User: The target is arsenate reductase from Cytophaga: MPNITLFGIKNCDTMQKAFHWLDSKHIAYTFHDFKKGNLTQEDVSFWLKDLTIEEVINKKGTTWKKLSEDEKNAVSNENAAIELILKNPSLVKRPLVQMGKKHVVGFNPEQWDILFS
The starting minibinder, 77 residues long, is: QPASGAEAELLRLFRKYLAYVRRRRRRRRARRRKRGRRTEAEAEEEAAQDRQNRRIFLMLIEKYLREYRQQQLQQQQ

Co-folded model of the target and the binder:
């Protein structure tokens, strides 16, 4: 099994549910905290080899709603989207789960039961 | 017989995954009957879920094909 990394924010209800689920299944993982770690251009570029920008960016939160219209429109360009994510890591849907080259976004116990069995 | 057990487990995972996808489709149909047309935000979320379901399905197929190839190589002697 490849190493599992969870990207997200520690003090999020959804992240806490994900941690509890993984712990209850005795699944080892590394946590990359957006607020305490340095998210890099290389990290985000690697995600986008597998995921679309629409799968990564949370457009329902206040961080997205506070962006200018120019910033929102530029997101269709990959380099601009990477820059925006690095400046505003809260834009990333969480948890973002990395397993080798493959990714899964969001905590969904039914999918996770299938994926991690 | 470990090989038989591994194949049965992969089939169980496929059935479980198909059941999950069917439940999601039923929920979408039920929501549309009660609320009518979906919003733009709902359409985007459904598309993201569909893309993720396809990725997970391909991961399961890939795992099954690896197990099957290993069994075939062992049987060929």
């Amino acid at each position: 099994m490849p190493n599992i990394t969870l990207f997200g924010i520690k003090n999020c209800d959804t992240m806490q549910k994900a941690f509890h689920w993984l712990d209850s299944k005795h699944i080892a993982y590394t946590f990359h905290d957006f607020k305490k770690g340095n998210l890099t251009q290389e990290d985000v570029s690697f995600w986008l080899k597998d995921l679309t920008i629409e799968e990564v960016i949370n457009k329902k939160g206040t961080t997205w709603k506070k962006l200018s219209e120019d910033e929102k429109n530029a997101v269709s360009n990959e380099n601009a989207a990477i820059e925006l994510i690095l400046k505003n890591p809260s834009l990333v849907k969480r948890p973002l789960v990395q397993m080798g080259k493959k990714h899964v976004v969001g905590f969904n116990p039914e999918q996770w039961d299938i994926l991690f069995s | 017989q470990p090989a038989s057990g591994a194949e049965a487990e992969l089939l169980r995972l496929f059935r479980k995954y198909l059941a999950y996808v069917r439940r999601r489709r039923r929920r979408r149909r039920a929501r549309r009957r009660k609320r009518g047309r979906r919003t733009e935000a709902e359409a985007e979320e459904e598309a993201a879920q569909d893309r993720q379901n396809r990725r997970i399905f391909l991961m399961l197929i890939e795992k099954y094909l690896r197990e099957y190839r290993q069994q075939q190589l062992q049987q060929q002697q």
How does it sit on the target?

Expert: It uses two helices. On the first, K16 and Y17 rest against target I114, Y20 lies across target N108, E110 and Q111, and R23 pairs with target E110. On the second, R51 and R55 form salt bridges with target E55, Q52 hydrogen-bonds to target Q111 and the backbone of V105, and I56, M59 and L60 cover target Q111, K102, L115 and I114. All structures and binding outcomes here are computed predictions, not laboratory measurements.

User: Were the binder to carry E44Q and M59I, how would it fare against the start?

Expert: It is predicted to do better. Both edits are on the second helix. Q44 gives up a salt bridge with target K59, while I59 keeps methionine's contacts with target K102 and L115. The more rigid isoleucine may fit that spot better, but the contacts show no clear cause. This mutant becomes the baseline, the design that further edits build on.

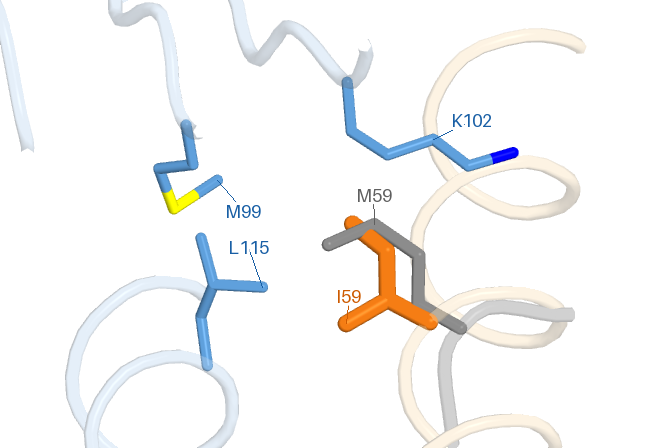
M59I beside target M99, K102 and L115, with the old side chain gray, the new one orange and target residues blue. Each close-up shows one of several predicted models, with close polar atoms joined by dashes; the discussion ignores those that don't recur across predictions.

User: Should I expect L58E and K63R to leave binding intact, or change it?

Expert: Change it for the better, the prediction says. Binder L58 has no lasting contact, whereas E58 forms a salt bridge with target K102. Binder K63 only grazes the target's C-terminal end, whereas R63 hydrogen-bonds to the backbone of L115 there. Either new polar contact could account for the gain, and both edits join the baseline.

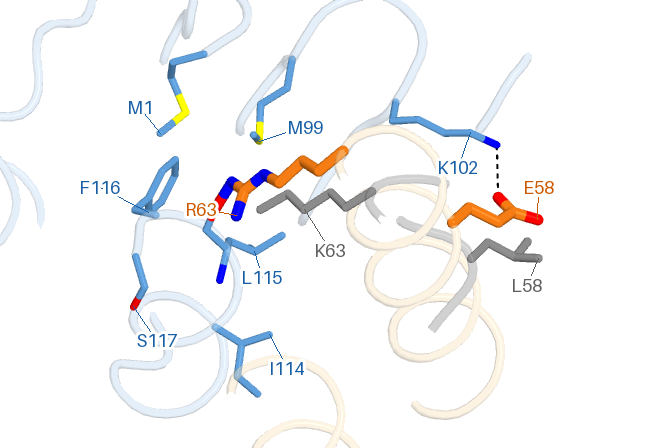
K63R and L58E near target K102, I114, L115 and S117.

User: Do L13S and I56T strengthen the binder's hold?

Expert: No, predicted binding stays roughly where it is. S13, on the first helix, gains a hydrogen bond to the backbone of target I114, and T56 gains one to target Q111 while still touching L115. Binder Y20, however, loses its bonds to target N108 and Q111. Gains and losses may cancel, and the baseline stands.

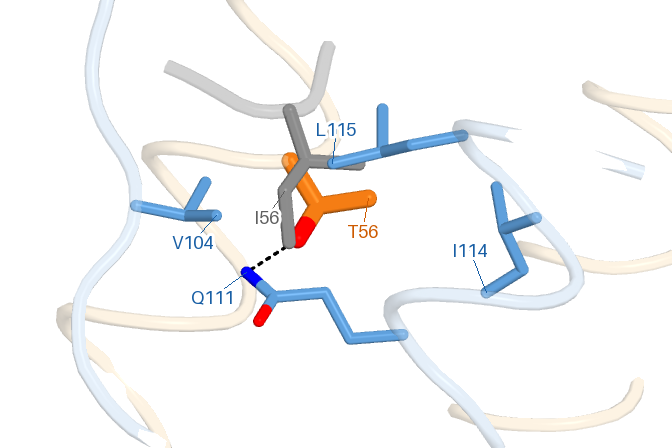
I56T among target V104, Q111, I114 and L115.

User: How would a mutant with L13Y and E58Q compare?

Expert: It is predicted to be worse than the baseline. Y13 leans on target S117, which leucine only brushes, and Q58 trades the salt bridge to target K102 for a hydrogen bond. Bulk at 13 or the lost charge could be responsible. Neither edit is kept.

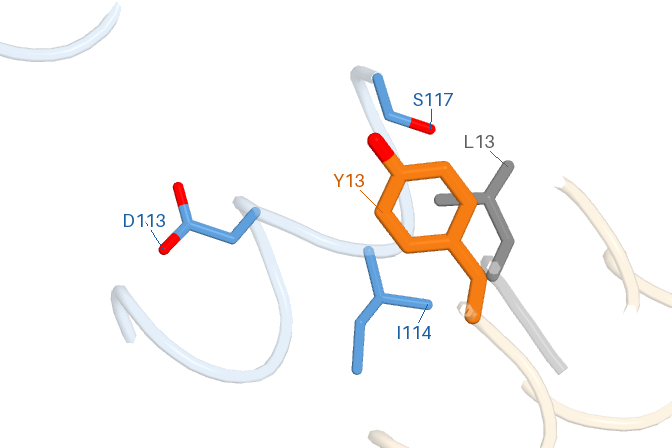
L13Y next to target D113, I114 and S117.

User: Would R51E and R55E leave binding as it is?

Expert: No, predicted binding is far worse, with no reliable placement on the target. In the baseline both arginines pair with target E55, and R55 also bonds to the backbone of target H103. Two glutamates facing an acidic residue would presumably be repelled. The arginines stay.

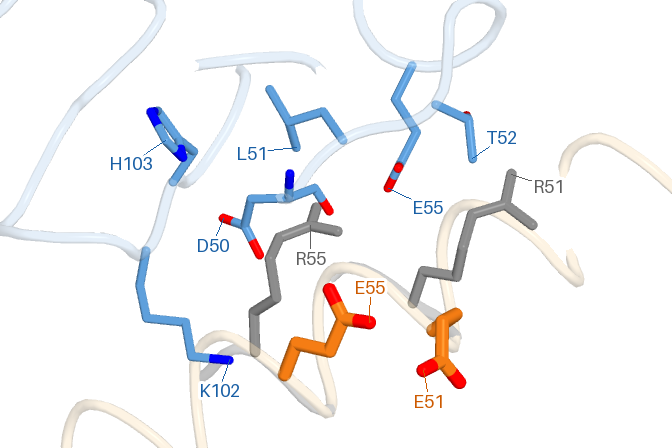
R55E and R51E, laid onto the earlier design's pose, near target D50, T52, E55 and H103.

User: Do E9Y and L60A tighten the grip?

Expert: No, modelled binding gets weaker. Binder position 9 skims target S117 either way. A60 still touches target I114, but alanine offers much less nonpolar surface than leucine, a plausible cost. Binder E58 also loses its salt bridge to target K102. Both edits are dropped.

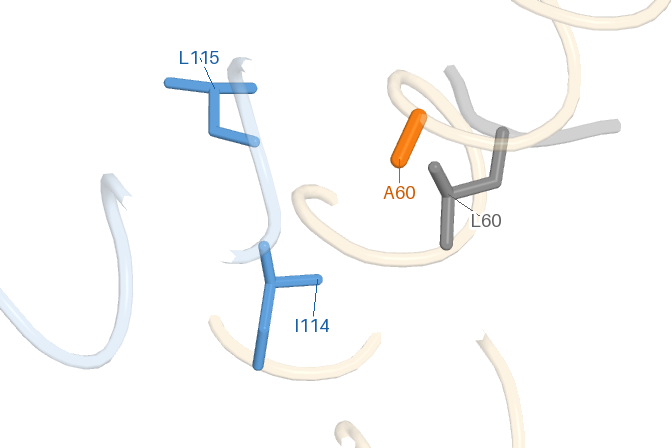
L60A facing target I114 and L115.

User: Were the binder to carry L13A and N53R, how would it fare?

Expert: Better than the baseline, as predicted, though neither new residue makes a firm contact. A13 just brushes target I114, and R53 lacks asparagine's faint touch on target Q111. Binder K16, meanwhile, shifts from target I114 into a salt bridge with D113, perhaps given room by the smaller residue at 13. This mutant is the new baseline.

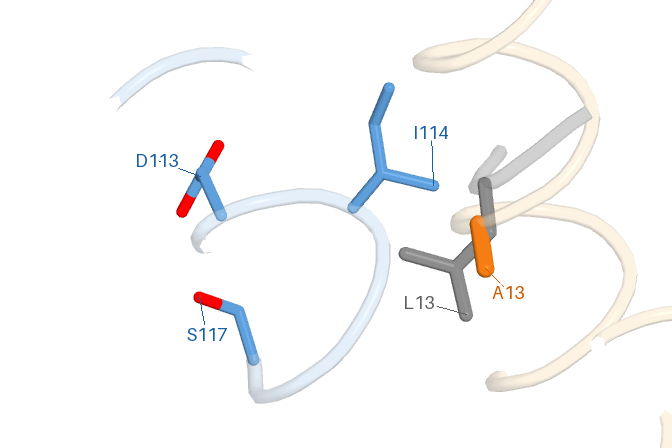
L13A near target D113, I114 and S117.

User: Should I expect Y20L and R53N to change binding?

Expert: Yes, for the worse in the prediction. L20 still touches target E110 and I114 but loses tyrosine's packing and hydrogen bond with Q111, and binder R27 loses a salt bridge to target E110. N53 merely grazes target Q111, so the missing ring and hydroxyl seem the likelier cause. The baseline is unchanged.

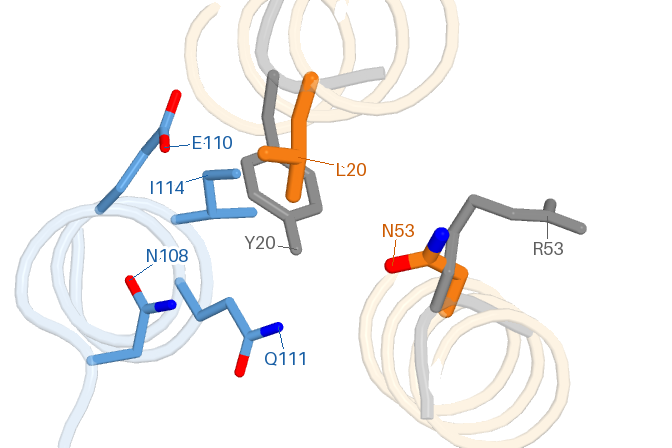
Y20L and R53N with target N108, E110, Q111 and I114.

User: Do D50A and Q52N strengthen binding?

Expert: No, it is predicted to be far weaker. Binder position 50 has no lasting contact before or after. N52 keeps the hydrogen bonds to target Q111 and the V105 backbone but, one carbon shorter, no longer nestles against V104, V105 and Q111. That suggests the side chain's length matters as well as its amide. Neither edit is kept.

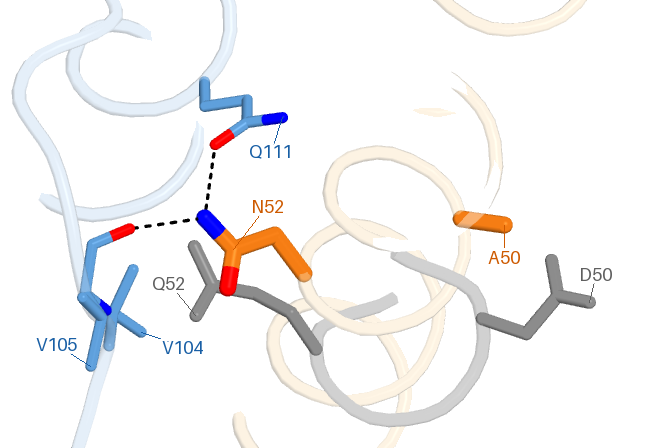
Q52N and D50A with target V104, V105 and Q111.

User: How would R53N with E62D fare against the baseline?

Expert: The prediction puts it about on par. Binder position 62 only skims target K102 with either acid, and N53 makes just a faint contact with target Q111. Both seem peripheral, and even losing the salt bridge from binder R27 to target E110 brings no clear penalty. The baseline stays.

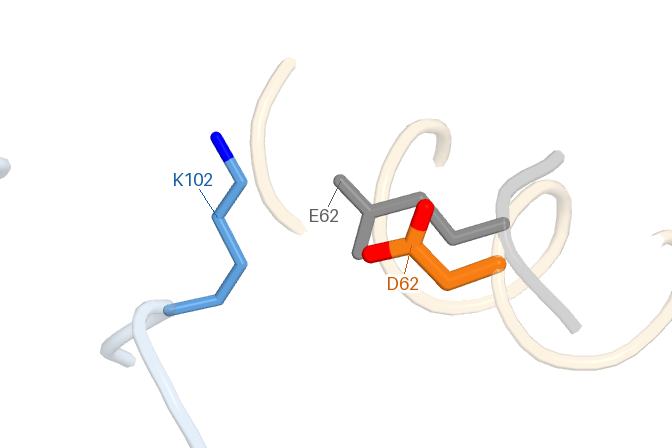
E62D beside target K102.

User: And would E9H with R53N leave binding intact?

Expert: Yes, it is predicted to stay intact. H9 comes within slight reach of target S117, and N53 again grazes target Q111. A second tie without R53 hints that the earlier gain owes more to L13A, though no mutant isolates that edit. Nothing is carried forward.

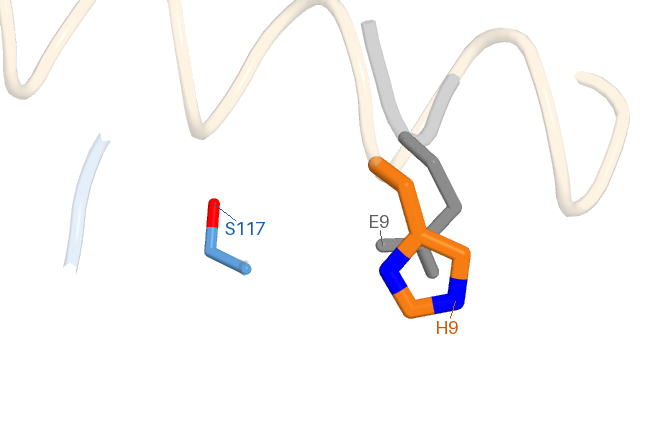
E9H beside target S117.

User: Do R12H and R51T improve the hold?

Expert: No, computed binding weakens. H12 gives up only a glancing contact with target S117. T51, short and uncharged, loses the salt bridge to target E55 and the contact with T52, and binder Q52 loosens from target V104, V105 and Q111. R51 may therefore help seat the second helix. Both edits are discarded.

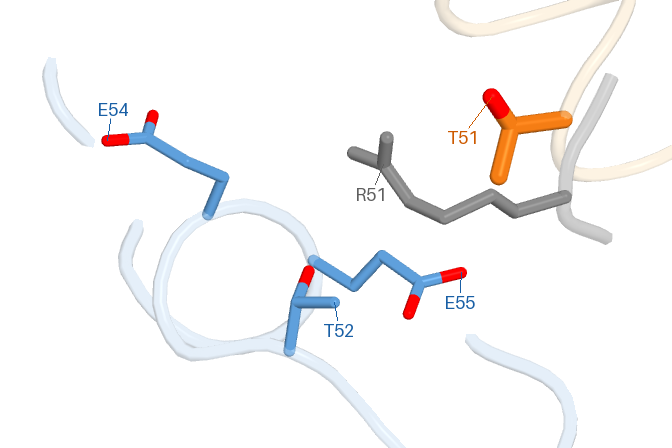
R51T near target T52, E54 and E55.

User: Were the binder to carry R12K and R66F, where would it stand?

Expert: Roughly level with the baseline in the prediction. The binder's two arginines only brush target S117 and P2, and neither replacement finds a lasting partner. These rim positions appear tolerant, and the baseline stands.

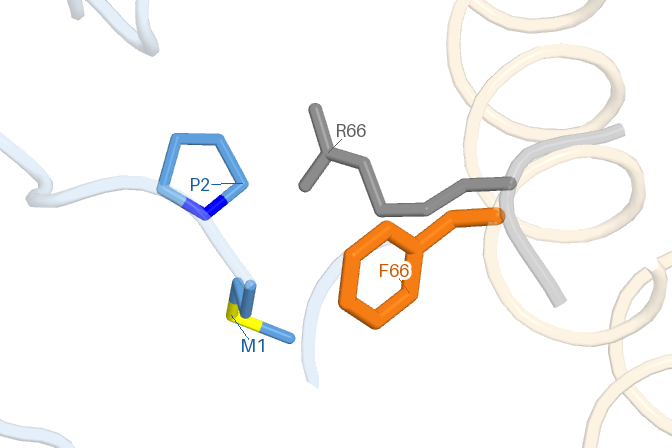
R66F near target M1 and P2.

User: Should I expect Y20P and R51E to preserve binding or alter it?

Expert: Alter it, much for the worse: the prediction finds no dependable binding arrangement. P20 removes the ring lying across target E110, Q111 and I114, and proline tends to break helices. E51 puts a negative charge where arginine pairs with target E55. Either could be enough, and neither is kept.

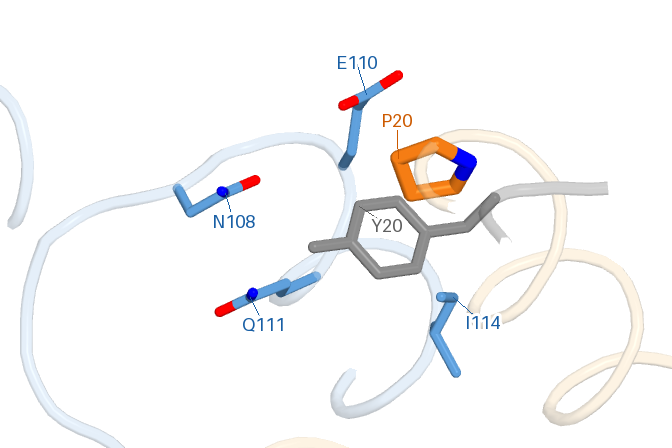
Y20P, laid onto the earlier design's pose, with target N108, E110, Q111 and I114.

User: Do E9F and K16L make the binder hold on more firmly?

Expert: No, predicted binding is far weaker. F9 gains a contact with target S117, but L16 cannot form lysine's salt bridge with target D113 and only skims I114 and S117. Binder R27 also loses its pairing with target E110. The lost charge at 16 is the likelier cause, though F9 may contribute. The baseline is retained.

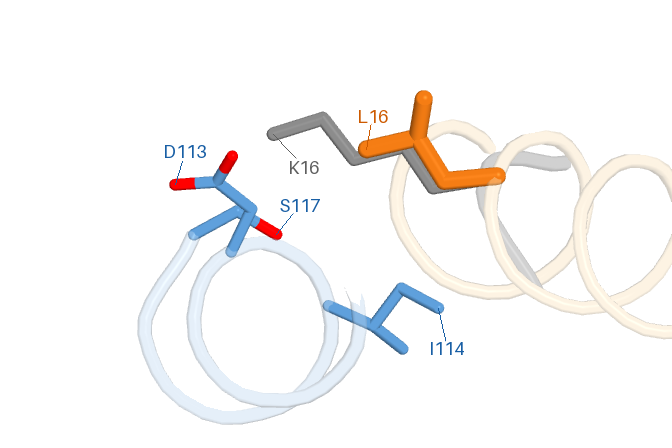
K16L near target D113, I114 and S117.

User: How would the binder fare with R12L and E58Q?

Expert: It is predicted to match the baseline, which stays. L12 sits clear of the target, and Q58 again swaps the salt bridge to target K102 for a hydrogen bond. A neutral polar partner seems sufficient here, which points toward L13Y as the liability in the earlier E58Q mutant.

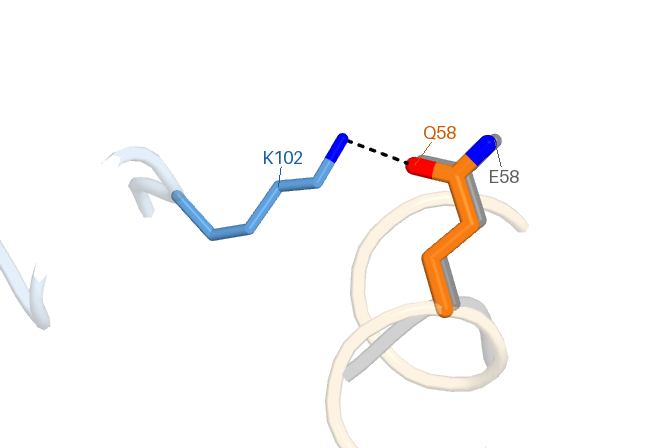
E58Q beside target K102.

User: Would R55T and E58A leave binding intact?

Expert: No, they are predicted to worsen it. T55 touches target K102 but gives up arginine's salt bridge to target E55, its bond to the H103 backbone and its contact with L51. A58 cannot bond to target K102 at all. Several polar links vanish together, so the blame cannot be divided. Both edits are dropped.

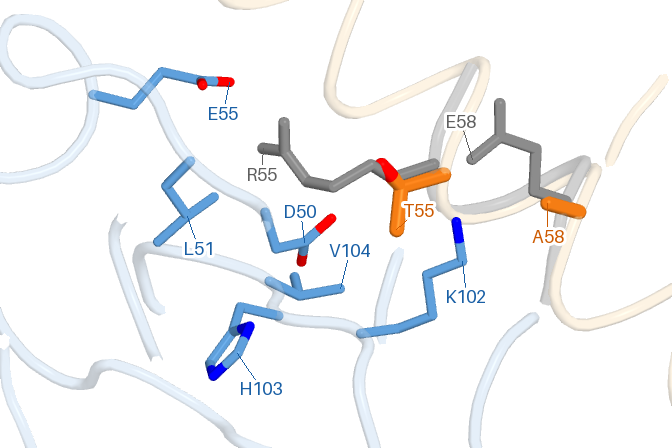
R55T and E58A with target L51, E55, K102 and H103.

User: Do Y20L and Q71E strengthen binding?

Expert: No, modelled binding is far weaker. L20 retains only target E110, while binder K16 and R27 lose their salt bridges to target D113 and E110. Binder position 71 has no lasting contact with either residue. Losing tyrosine again looks costly, though it is unclear why the interface loosens more here than in the other Y20L mutant. Neither edit is kept.

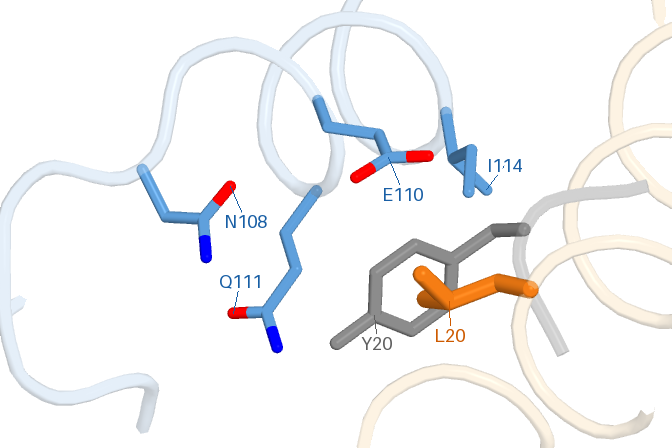
Y20L against target N108, E110, Q111 and I114.

User: Were the binder to carry R51A and L60T, how would it compare?

Expert: Far worse in the prediction, which cannot place it on the target with confidence. A51 lacks the reach and charge to pair with target E55, and T60 puts a small polar group where leucine meets target I114. Weakening two separate footholds probably compounds the damage. The baseline stays.

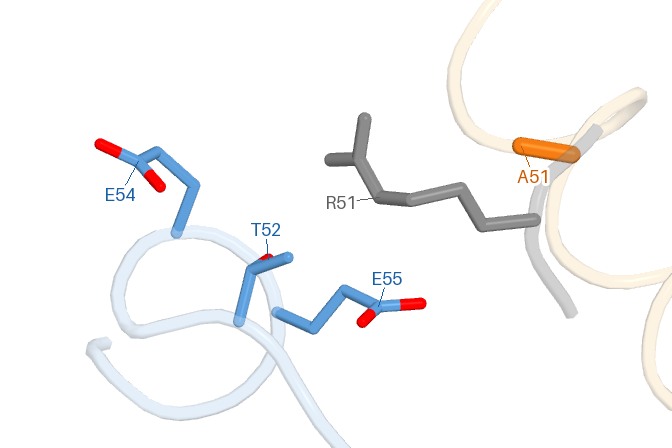
R51A near target T52, E54 and E55.

User: Which design is best overall?

Expert: The baseline carrying L13A, E44Q, N53R, L58E, M59I and K63R. It is predicted to bind far better than the start, with a confidently modelled interface.
Its sequence is: QPASGAEAELLRAFRKYLAYVRRRRRRRRARRRKRGRRTEAEAQEEAAQDRQRRRIFEILIERYLREYRQQQLQQQQ

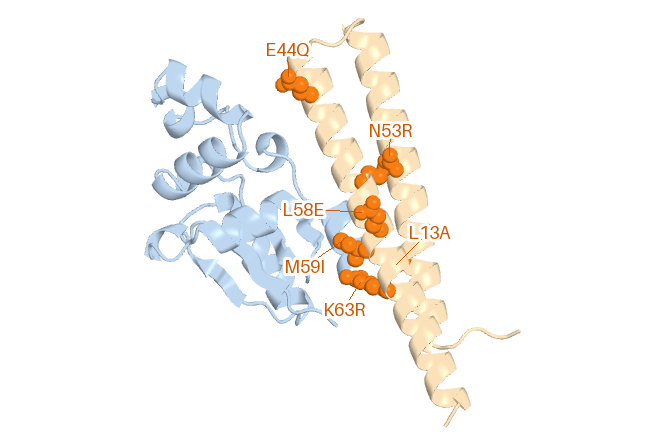
The whole final complex, with the target pale blue, the binder pale orange and side chains that differ from the start as orange spheres.

User: What does this target want from a binder?

Expert: The predictions favor positive side chains facing its acidic residues: binder R51 and R55 at target E55, and binder K16 at target D113. Binder R23 and R27 pair with target E110, though the R27 link seems dispensable. They also favor side chains that both pack and hydrogen-bond around target Q111, namely tyrosine at binder 20 and glutamine at 52.

The nonpolar patch at target I114 and L115 is covered by binder Y17, I56, I59 and L60, with R63 bonding to the target backbone alongside. Glutamate or glutamine at binder 58 suits target K102, and a small residue seems best at 13. Binder positions 12, 53, 62 and 66 look tolerant.

Since edits come in pairs, individual roles remain inferences. With that caution, the predictions argue against acidic or short residues at binder 51 and 55, leucine at 16, replacing the tyrosine at 20, shortening 52 or 60, and adding bulk at 13.